The target was a bacterial putative pre-16S rRNA nuclease.

Target sequence: MRILALDIGDRRIGVAMSDPVGILATPHSIIGRTADADDMAAIVKILEQYQIKKIVVGFPIKLDGNVGDQAIKVQVFVEHLVAHTGVPVEYRDERMSTVSARRLMQQSRTKKVKQKVHDDAAAAAVILQSYLDEQAPSVDL

Starting binder sequence: SEEEERELYEILKEYIMESFGLSEEEAEENLEFLIELAKQNPKLRKRFRKFLRKLRERYRRRQ

Computed backbone of the complex, before any changes:
């Protein structure tokens, strides 16, 4: 079962995806945000193309642990997404995930890569990998 | 050993190409990301080692 992860920001949505068995998370793409309807249509396309049955969304808690305005915006968007698609969403605490993703990108030596791993997609992949690592594990190939 | 590591790398690359519909070059890029992520994540390294062992067994049976 493939799982999609979203890192929902104000200007961009980072997208990551799991392998079919749910062991590895990889960065997939970036959605440049315009309007909620357009953003959801882009997500729906990905859900249909890869037959995604579950979404993980980073929940943007401030570093001090408080829920802020961004978290509320994310919740509203996700509520509309679930209503539109019927695909269940699970939230994950993403504190420090963007910092971790940026550090990983700085350590990478693939600057000459044509399809760049962007910070936002990498952040989504960090979130998804954490989720996969906490889930029940067994790999049947 | 270096030969064993090279074998595991190639097996994992082929798995990623198949699993995500990627070219060889794209799969190599994703492998670099995954390797760096695993260096920072002991839980992922443990699951990854387990996964690689099972994947290698599967490929050996095919041959």
């Amino acid at each position: 079962m493939r799982i999609l992860a979203l890192d929902i920001g104000d200007r961009r949505i980072g997208v990551a995806m799991s392998d079919p068995v749910g062991i590895l998370a990889t960065p997939h793409s970036i959605i440049g945000r315009t309007a909620d309807a357009d953003d959801m249509a882009a997500i729906v396309k990905i859900l249909e193309q890869y037959q995604i049955k579950k979404i993980v969304v980073g929940f943007p808690i401030k570093l001090d642990g408080n829920v802020g305005d961004q978290a509320i915006k994310v919740q509203v968007f996700v509520e509309h997404l679930v209503a539109h698609t019927g695909v269940p969403v699970e939230y994950r605490d993403e504190r420090m995930s963007t910092v971790s993703a940026r550090r990983l990108m700085q350590q990478s030596r693939t600057k000459k890569v044509k399809q760049k791993v962007h910070d936002d997609a990498a952040a989504a992949a960090v979130i998804l990998q954490s989720y996969l690592d906490e889930q029940a594990p067994s790999v049947d190939l | 050993s270096e030969e064993e590591e090279r074998e595991l790398y190639e097996i994992l690359k082929e798995y990623i190409m198949e699993s995500f519909g990627l070219s060889e070059e794209e799969a190599e890029e994703n492998l670099e990301f995954l390797i760096e992520l695993a260096k920072q994540n002991p839980k992922l390294r443990k699951r990854f080692r387990k996964f690689l062992r099972k994947l290698r067994e599967r490929y050996r049976r095919r041959q």

All structures described here were models of the binder with its target, and every binding outcome was predicted from them rather than measured.

In the first trial, L34Q/K54R was predicted to leave binding essentially unchanged. L34, in the binder's second helix, had packed against target T26, whereas the glutamine lay against target L24 and hydrogen-bonded to the backbone of A25. Binder N30 also switched from packing on T26 to hydrogen-bonding with it. In the third helix, K54 had only grazed target L141, and the arginine found no lasting partner. The new polar contacts may have roughly compensated for the leucine, and the starting design remained the parent, the best design so far and the basis for the next trial.

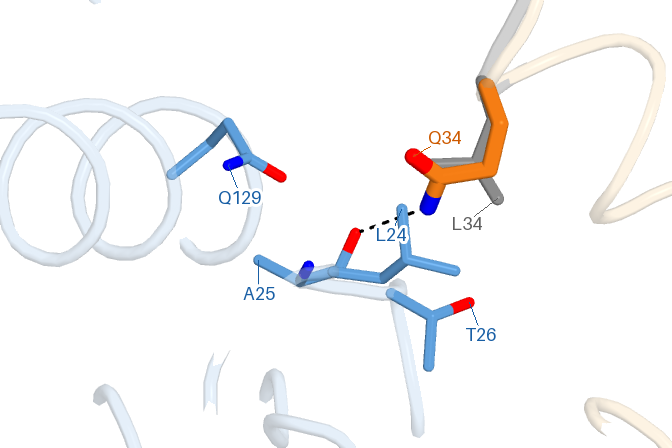
L34Q near target L24, A25, T26 and Q129, with the old side chain in gray, the new one in orange and target residues in blue. Only one of the repeated predictions is pictured each time, with dashes for its possible hydrogen bonds; the text follows the consensus of the predictions, so the two can differ.

The substitution I16K, in the first helix, was predicted to impair binding. I16 had no persistent contact with the target, yet the lysine variant could not be placed on the target with confidence. The isoleucine may have supported the packing of the binder's own helices, a role poorly suited to a charged side chain. The substitution was discarded.

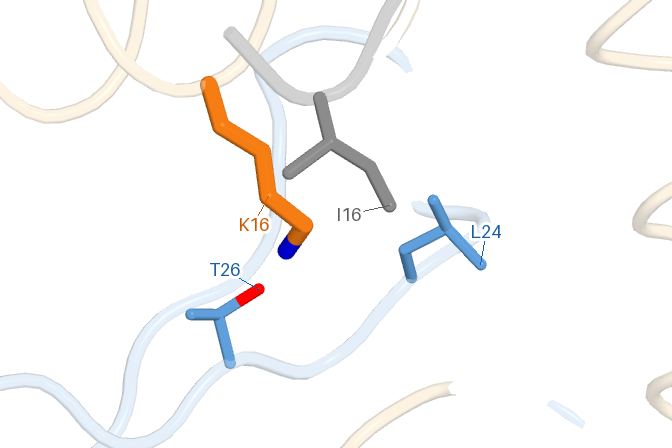
I16K with target L24 and T26.

E29D was predicted to be harmless but no help. This second-helix glutamate had brushed target K114 and Q115, and the shorter aspartate brushed K112 instead. Neither acid formed a stable salt bridge with the nearby lysines, so shortening the side chain apparently cost little. The parent was retained.

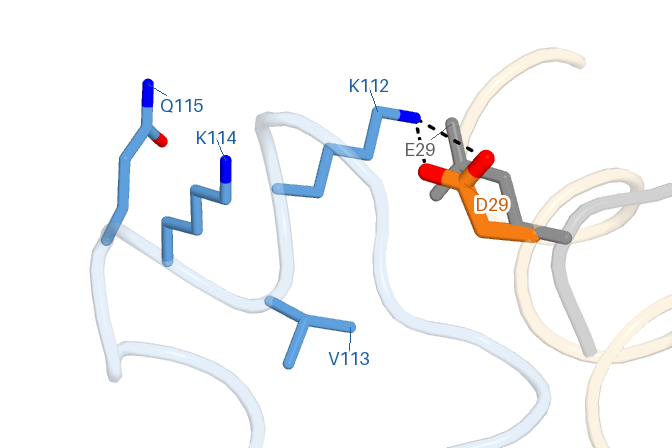
E29D beside target K112, V113, K114 and Q115.

The calculation was indifferent to R58E, a charge reversal near the end of the third helix. Neither arginine nor glutamate engaged the target consistently, which probably explained the tolerance. Packing between binder S19 and target P20 disappeared without evident cost, and the substitution was not kept.

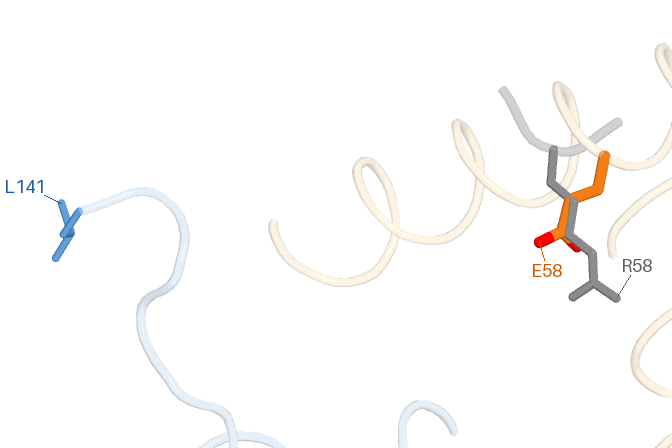
R58E with target L141.

L12D was disfavored by the calculation. The first-helix leucine had made only marginal contact with target L24, but with aspartate in its place no reliable binding mode emerged. So small a contact seemed insufficient to explain the result. More plausibly, a short, charged side chain with low helix propensity disturbed a hydrophobic part of the binder, and the parent stayed as it was.

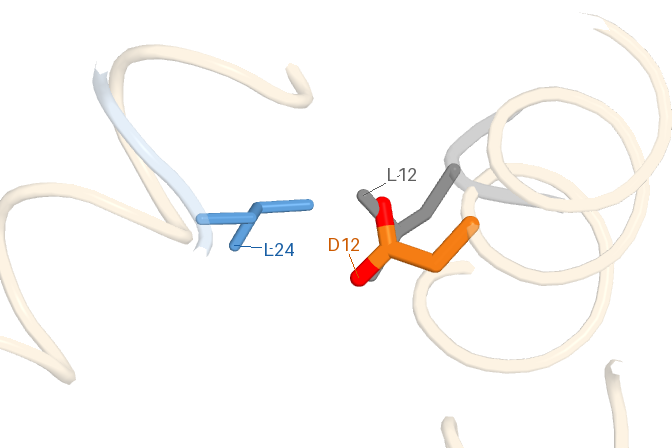
L12D with target L24.

E2G/E29V was predicted to improve binding. Position 2, at the start of the first helix, had no sustained target contact with either side chain. At position 29, valine replaced the glutamate's glancing approach to target K114 and Q115 with packing against K112 and K116. Lysine carries a long hydrocarbon stem beneath its charge, which can accommodate a small nonpolar neighbor. Binder L34 also gained packing on target L24, and binder E36 on target L104. The contacts pointed toward E29V, although the two substitutions were not tested separately. Both were carried into the new parent.

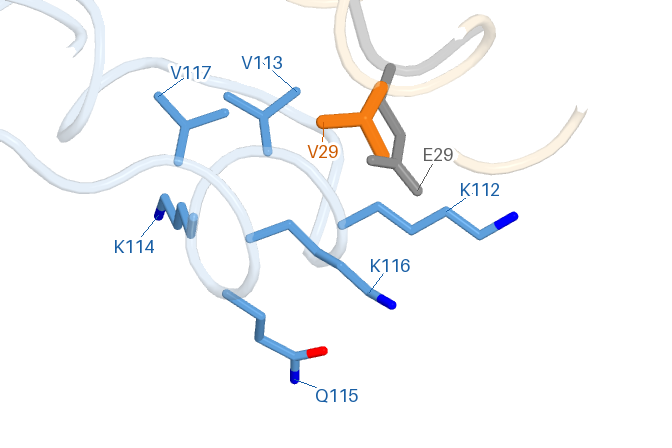
E29V beside the target segment from K112 to V117.

L44Y/R47W, in the third helix, was predicted to be harmful. Tyrosine preserved the packing of L44 on target Q129. R47 had lain against target D133 and A136 and formed a salt bridge with D133, whereas the tryptophan rested on P137 and V139. The hydrogen bond from binder N41 to D133 was also lost. Added packing by binder Q40, F51 and R58, on target L104, L24 and L141 respectively, did not compensate. Loss of the charge pair was a likely cause, though the tyrosine could have contributed, and neither substitution was adopted.

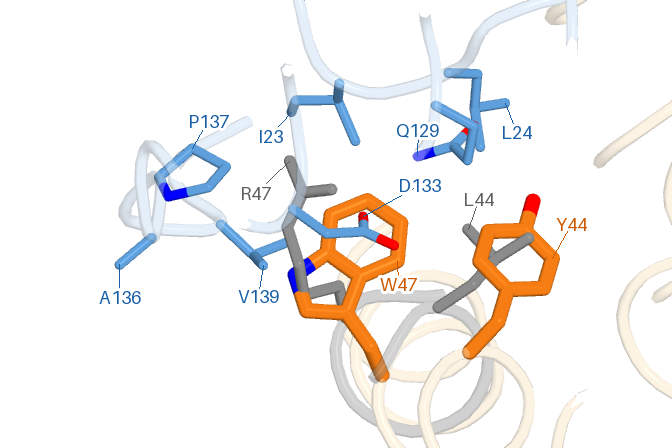
L44Y/R47W with target L24, Q129, D133, A136, P137 and V139.

Y15V/S19M was strongly disfavored by the calculation. In the parent's first helix, Y15 hydrogen-bonded to target D19 and packed on D19 and L24, while S19 packed on P20 and made a backbone hydrogen bond to R2. The variant gave no dependable model of the complex. Valine has neither the reach nor the hydroxyl of tyrosine, and methionine evidently did not make up for it, but their separate effects were unresolved. The pair was rejected.

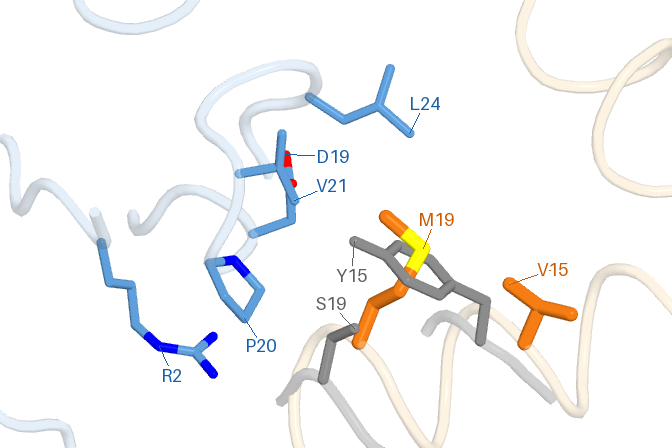
Y15V/S19M with target R2, D19, P20, V21 and L24.

R47D/K50H was predicted to impair binding. These third-helix residues had formed salt bridges, R47 with target D133 and K50 with target D140. Aspartate at 47 merely skimmed V139, and histidine at 50 made no steady contact. The variant thus removed positive charge from beside an acidic stretch of the target and introduced a negative one. Together with L44Y/R47W, this suggested a preference for a basic residue at 47, and the parent was kept.

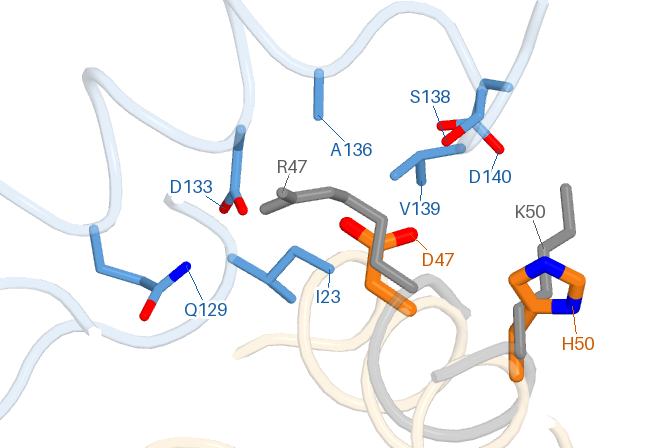
R47D/K50H with target D133, A136, V139 and D140.

The calculation favored L31A, in the second helix. Neither leucine nor alanine held a contact with the target. Elsewhere, binder F48 gained packing on target Q129, and binder N41 lost its hydrogen bond to D133. These shifts did not clearly explain the gain, although the smaller, helix-favoring alanine may have let the binder settle differently. L31A joined E2G and E29V in the parent.

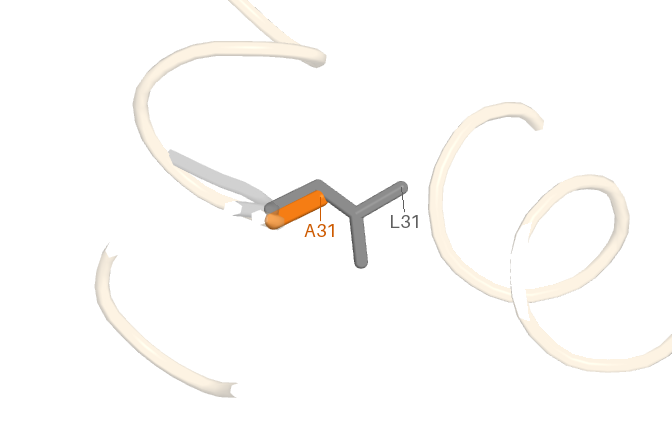
L31A, with no target residue close enough to be drawn.

E36L/K46R made no appreciable difference to predicted binding. Leucine at second-helix position 36 packed on target L104 and S108, just as glutamate had, suggesting that the acidic group was dispensable there. Third-helix position 46 lacked a stable target partner as either lysine or arginine. Neither substitution was carried forward.

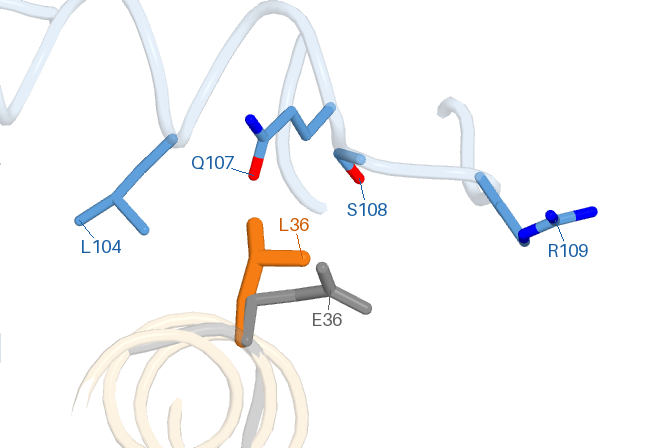
E36L with target L104, Q107, S108 and R109.

E36L/F51V was predicted to impair binding severely. L36 again reproduced the glutamate's contacts with target L104 and S108. In the third helix, F51 had packed on target V21 and I23, but valine scarcely reached I23. Binder F20 also lost contact with target M17, and binder L34 with target T26, while binder Q40 gained packing on L104. Because E36L had been tolerated in the same parent, F51V was the probable cause. This hydrophobic target loop appeared to need a large side chain to cover it, and the variant was dropped.

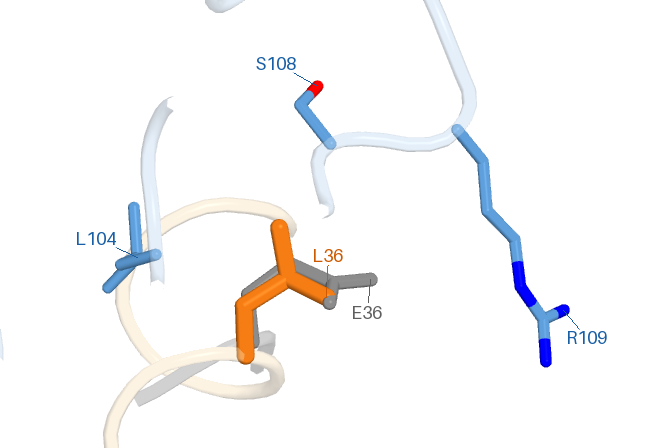
E36L with target L104, S108 and R109.

K43R/L44F, at the beginning of the third helix, was predicted to be helpful. K43 had not engaged the target, but arginine hydrogen-bonded to the backbone of target D133 and packed against E134. Phenylalanine kept the leucine's contact with target Q129 and extended to L24. Binder Q40 gained packing and a backbone hydrogen bond with target L104, and binder F51 reached L24, while the contacts of binder F20 with T26 and binder F48 with Q129 were lost. Both a long hydrogen-bond donor near the acidic residues and a nonpolar ring near L24 made chemical sense, so the gain could not be assigned to either alone. Tyrosine at 44 had not reached L24, but it had been paired with R47W and offered no clean comparison. K43R/L44F entered the parent.

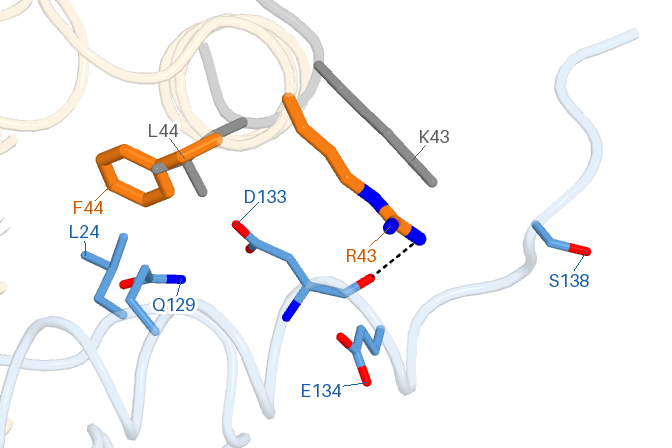
K43R/L44F with target L24, Q129, D133 and E134.

With V29A/E32L, both in the second helix, predicted binding stayed about level. Alanine maintained the valine's packing on target K116. E32 had only skirted target K112 and V113, whereas leucine packed on T110 and V113. Binder E25 and E28 picked up contacts with K116 and K112 respectively, but binder Q40 lost its hydrogen bond to the target L104 backbone. Either small nonpolar residue seemed acceptable at 29, and the extra packing brought no net benefit. The parent was unchanged.

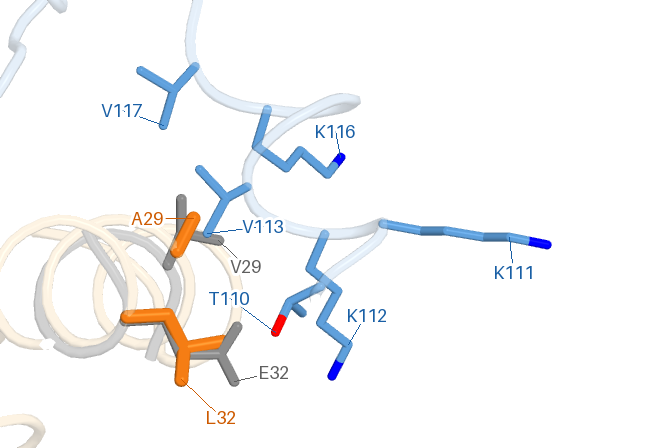
V29A/E32L with target T110, K112, V113 and K116.

E32M/K39W was likewise neutral in the calculation. Methionine at 32 packed on target T110, and tryptophan, replacing a second-helix lysine that had no regular partner, lay against target R109. Binder E36 exchanged its packing on L104 for a hydrogen bond to T110. This polar, lysine- and arginine-rich target segment may have been too exposed or mobile to reward more hydrophobic contact. The substitutions were set aside.

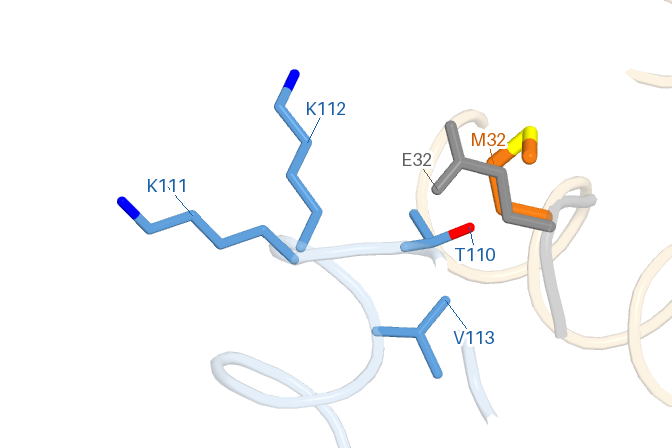
E32M with target T110, K111, K112 and V113.

Y15K/S19W was predicted neither to improve nor to impair binding. Lysine gave up the tyrosine's hydrogen bond to target D19 and its packing on D19 and L24. Tryptophan at 19, however, kept the backbone hydrogen bond to R2 and the contact with P20 while spreading onto D19, L24 and L141. Binder L55 and R58 also engaged target L141 and binder F20 regained T26, though F20 lost M17 and binder R43 lost E134. In contrast to Y15V/S19M, this pair retained an aromatic ring over D19 and L24, which may have been why it was tolerated. It did not displace the parent.

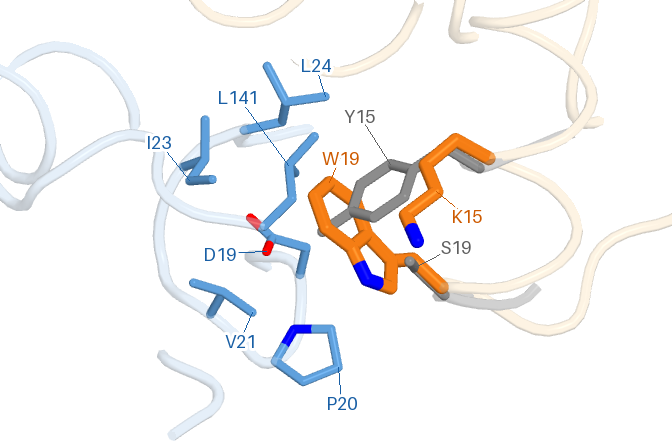
Y15K/S19W with target D19, P20, L24 and L141.

The calculation heavily disfavored L34K/R43Y. L34 had packed on target L24 and T26, and lysine kept the L24 contact while hydrogen-bonding to T26 and the backbone of A25. Tyrosine at 43 packed on target D133 but lost the arginine's backbone hydrogen bond and its contact with E134. New packing by binder F20, V29 and F33, on target T26, K112 and V117 respectively, did not offset the change. Since glutamine had been tolerated at 34, polarity alone was an unlikely explanation. Burial of a full charge, loss of the arginine, or both may have been responsible, and the variant was rejected.

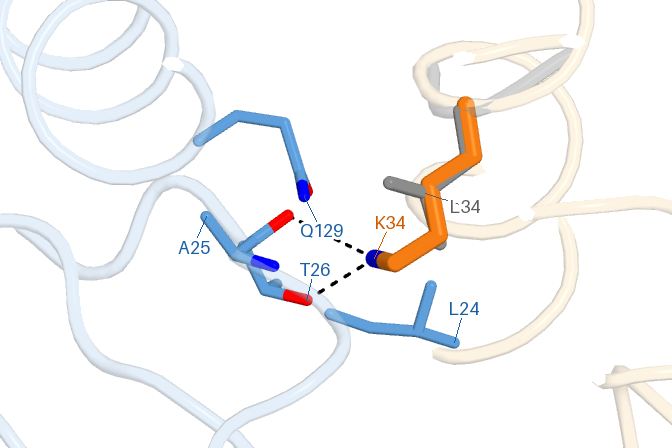
L34K with target L24, A25, T26 and Q129.

The best design overall carried E2G/E29V/L31A/K43R/L44F. It was predicted to bind far better than the starting design, and its interface was modeled with confidence.

Final binder sequence: SGEEERELYEILKEYIMESFGLSEEEAEVNAEFLIELAKQNPRFRKRFRKFLRKLRERYRRRQ

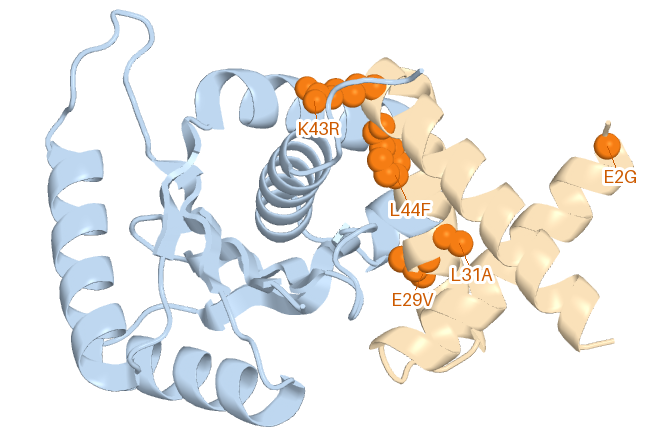
The final complex, with the target in pale blue, the binder in pale orange and side chains that differ from the start as orange spheres.

Overall, the predictions favored broad hydrophobic coverage of the target segment from M17 to P27, especially I23 and L24. Binder F20, L34, F44, F48 and F51 supplied it, together with an aromatic ring over D19 and L24, provided by Y15 or, in one variant, W19. Binder F33 and L37 extended the packing to target L104, A122, A125 and Q129, with Q40 hydrogen-bonding to the L104 backbone, although these positions were never varied. Near the acidic target residues D133, E134 and D140, the favored designs had basic side chains, notably R43 and R47, with a lysine at 50 or, in the final model, 46 pairing with D140. They also had a small nonpolar residue at 29, against target K116, and alanine at 31.

The calculations argued against charged residues at binder positions 12 and 16, and possibly 34. Variants that shrank F51, replaced R47 or left no aromatic residue at either 15 or 19 were also disfavored, though each carried more than one substitution. Added hydrophobic side chains at 32, 36 and 39, facing target L104 to V113, were tolerated but brought no predicted gain.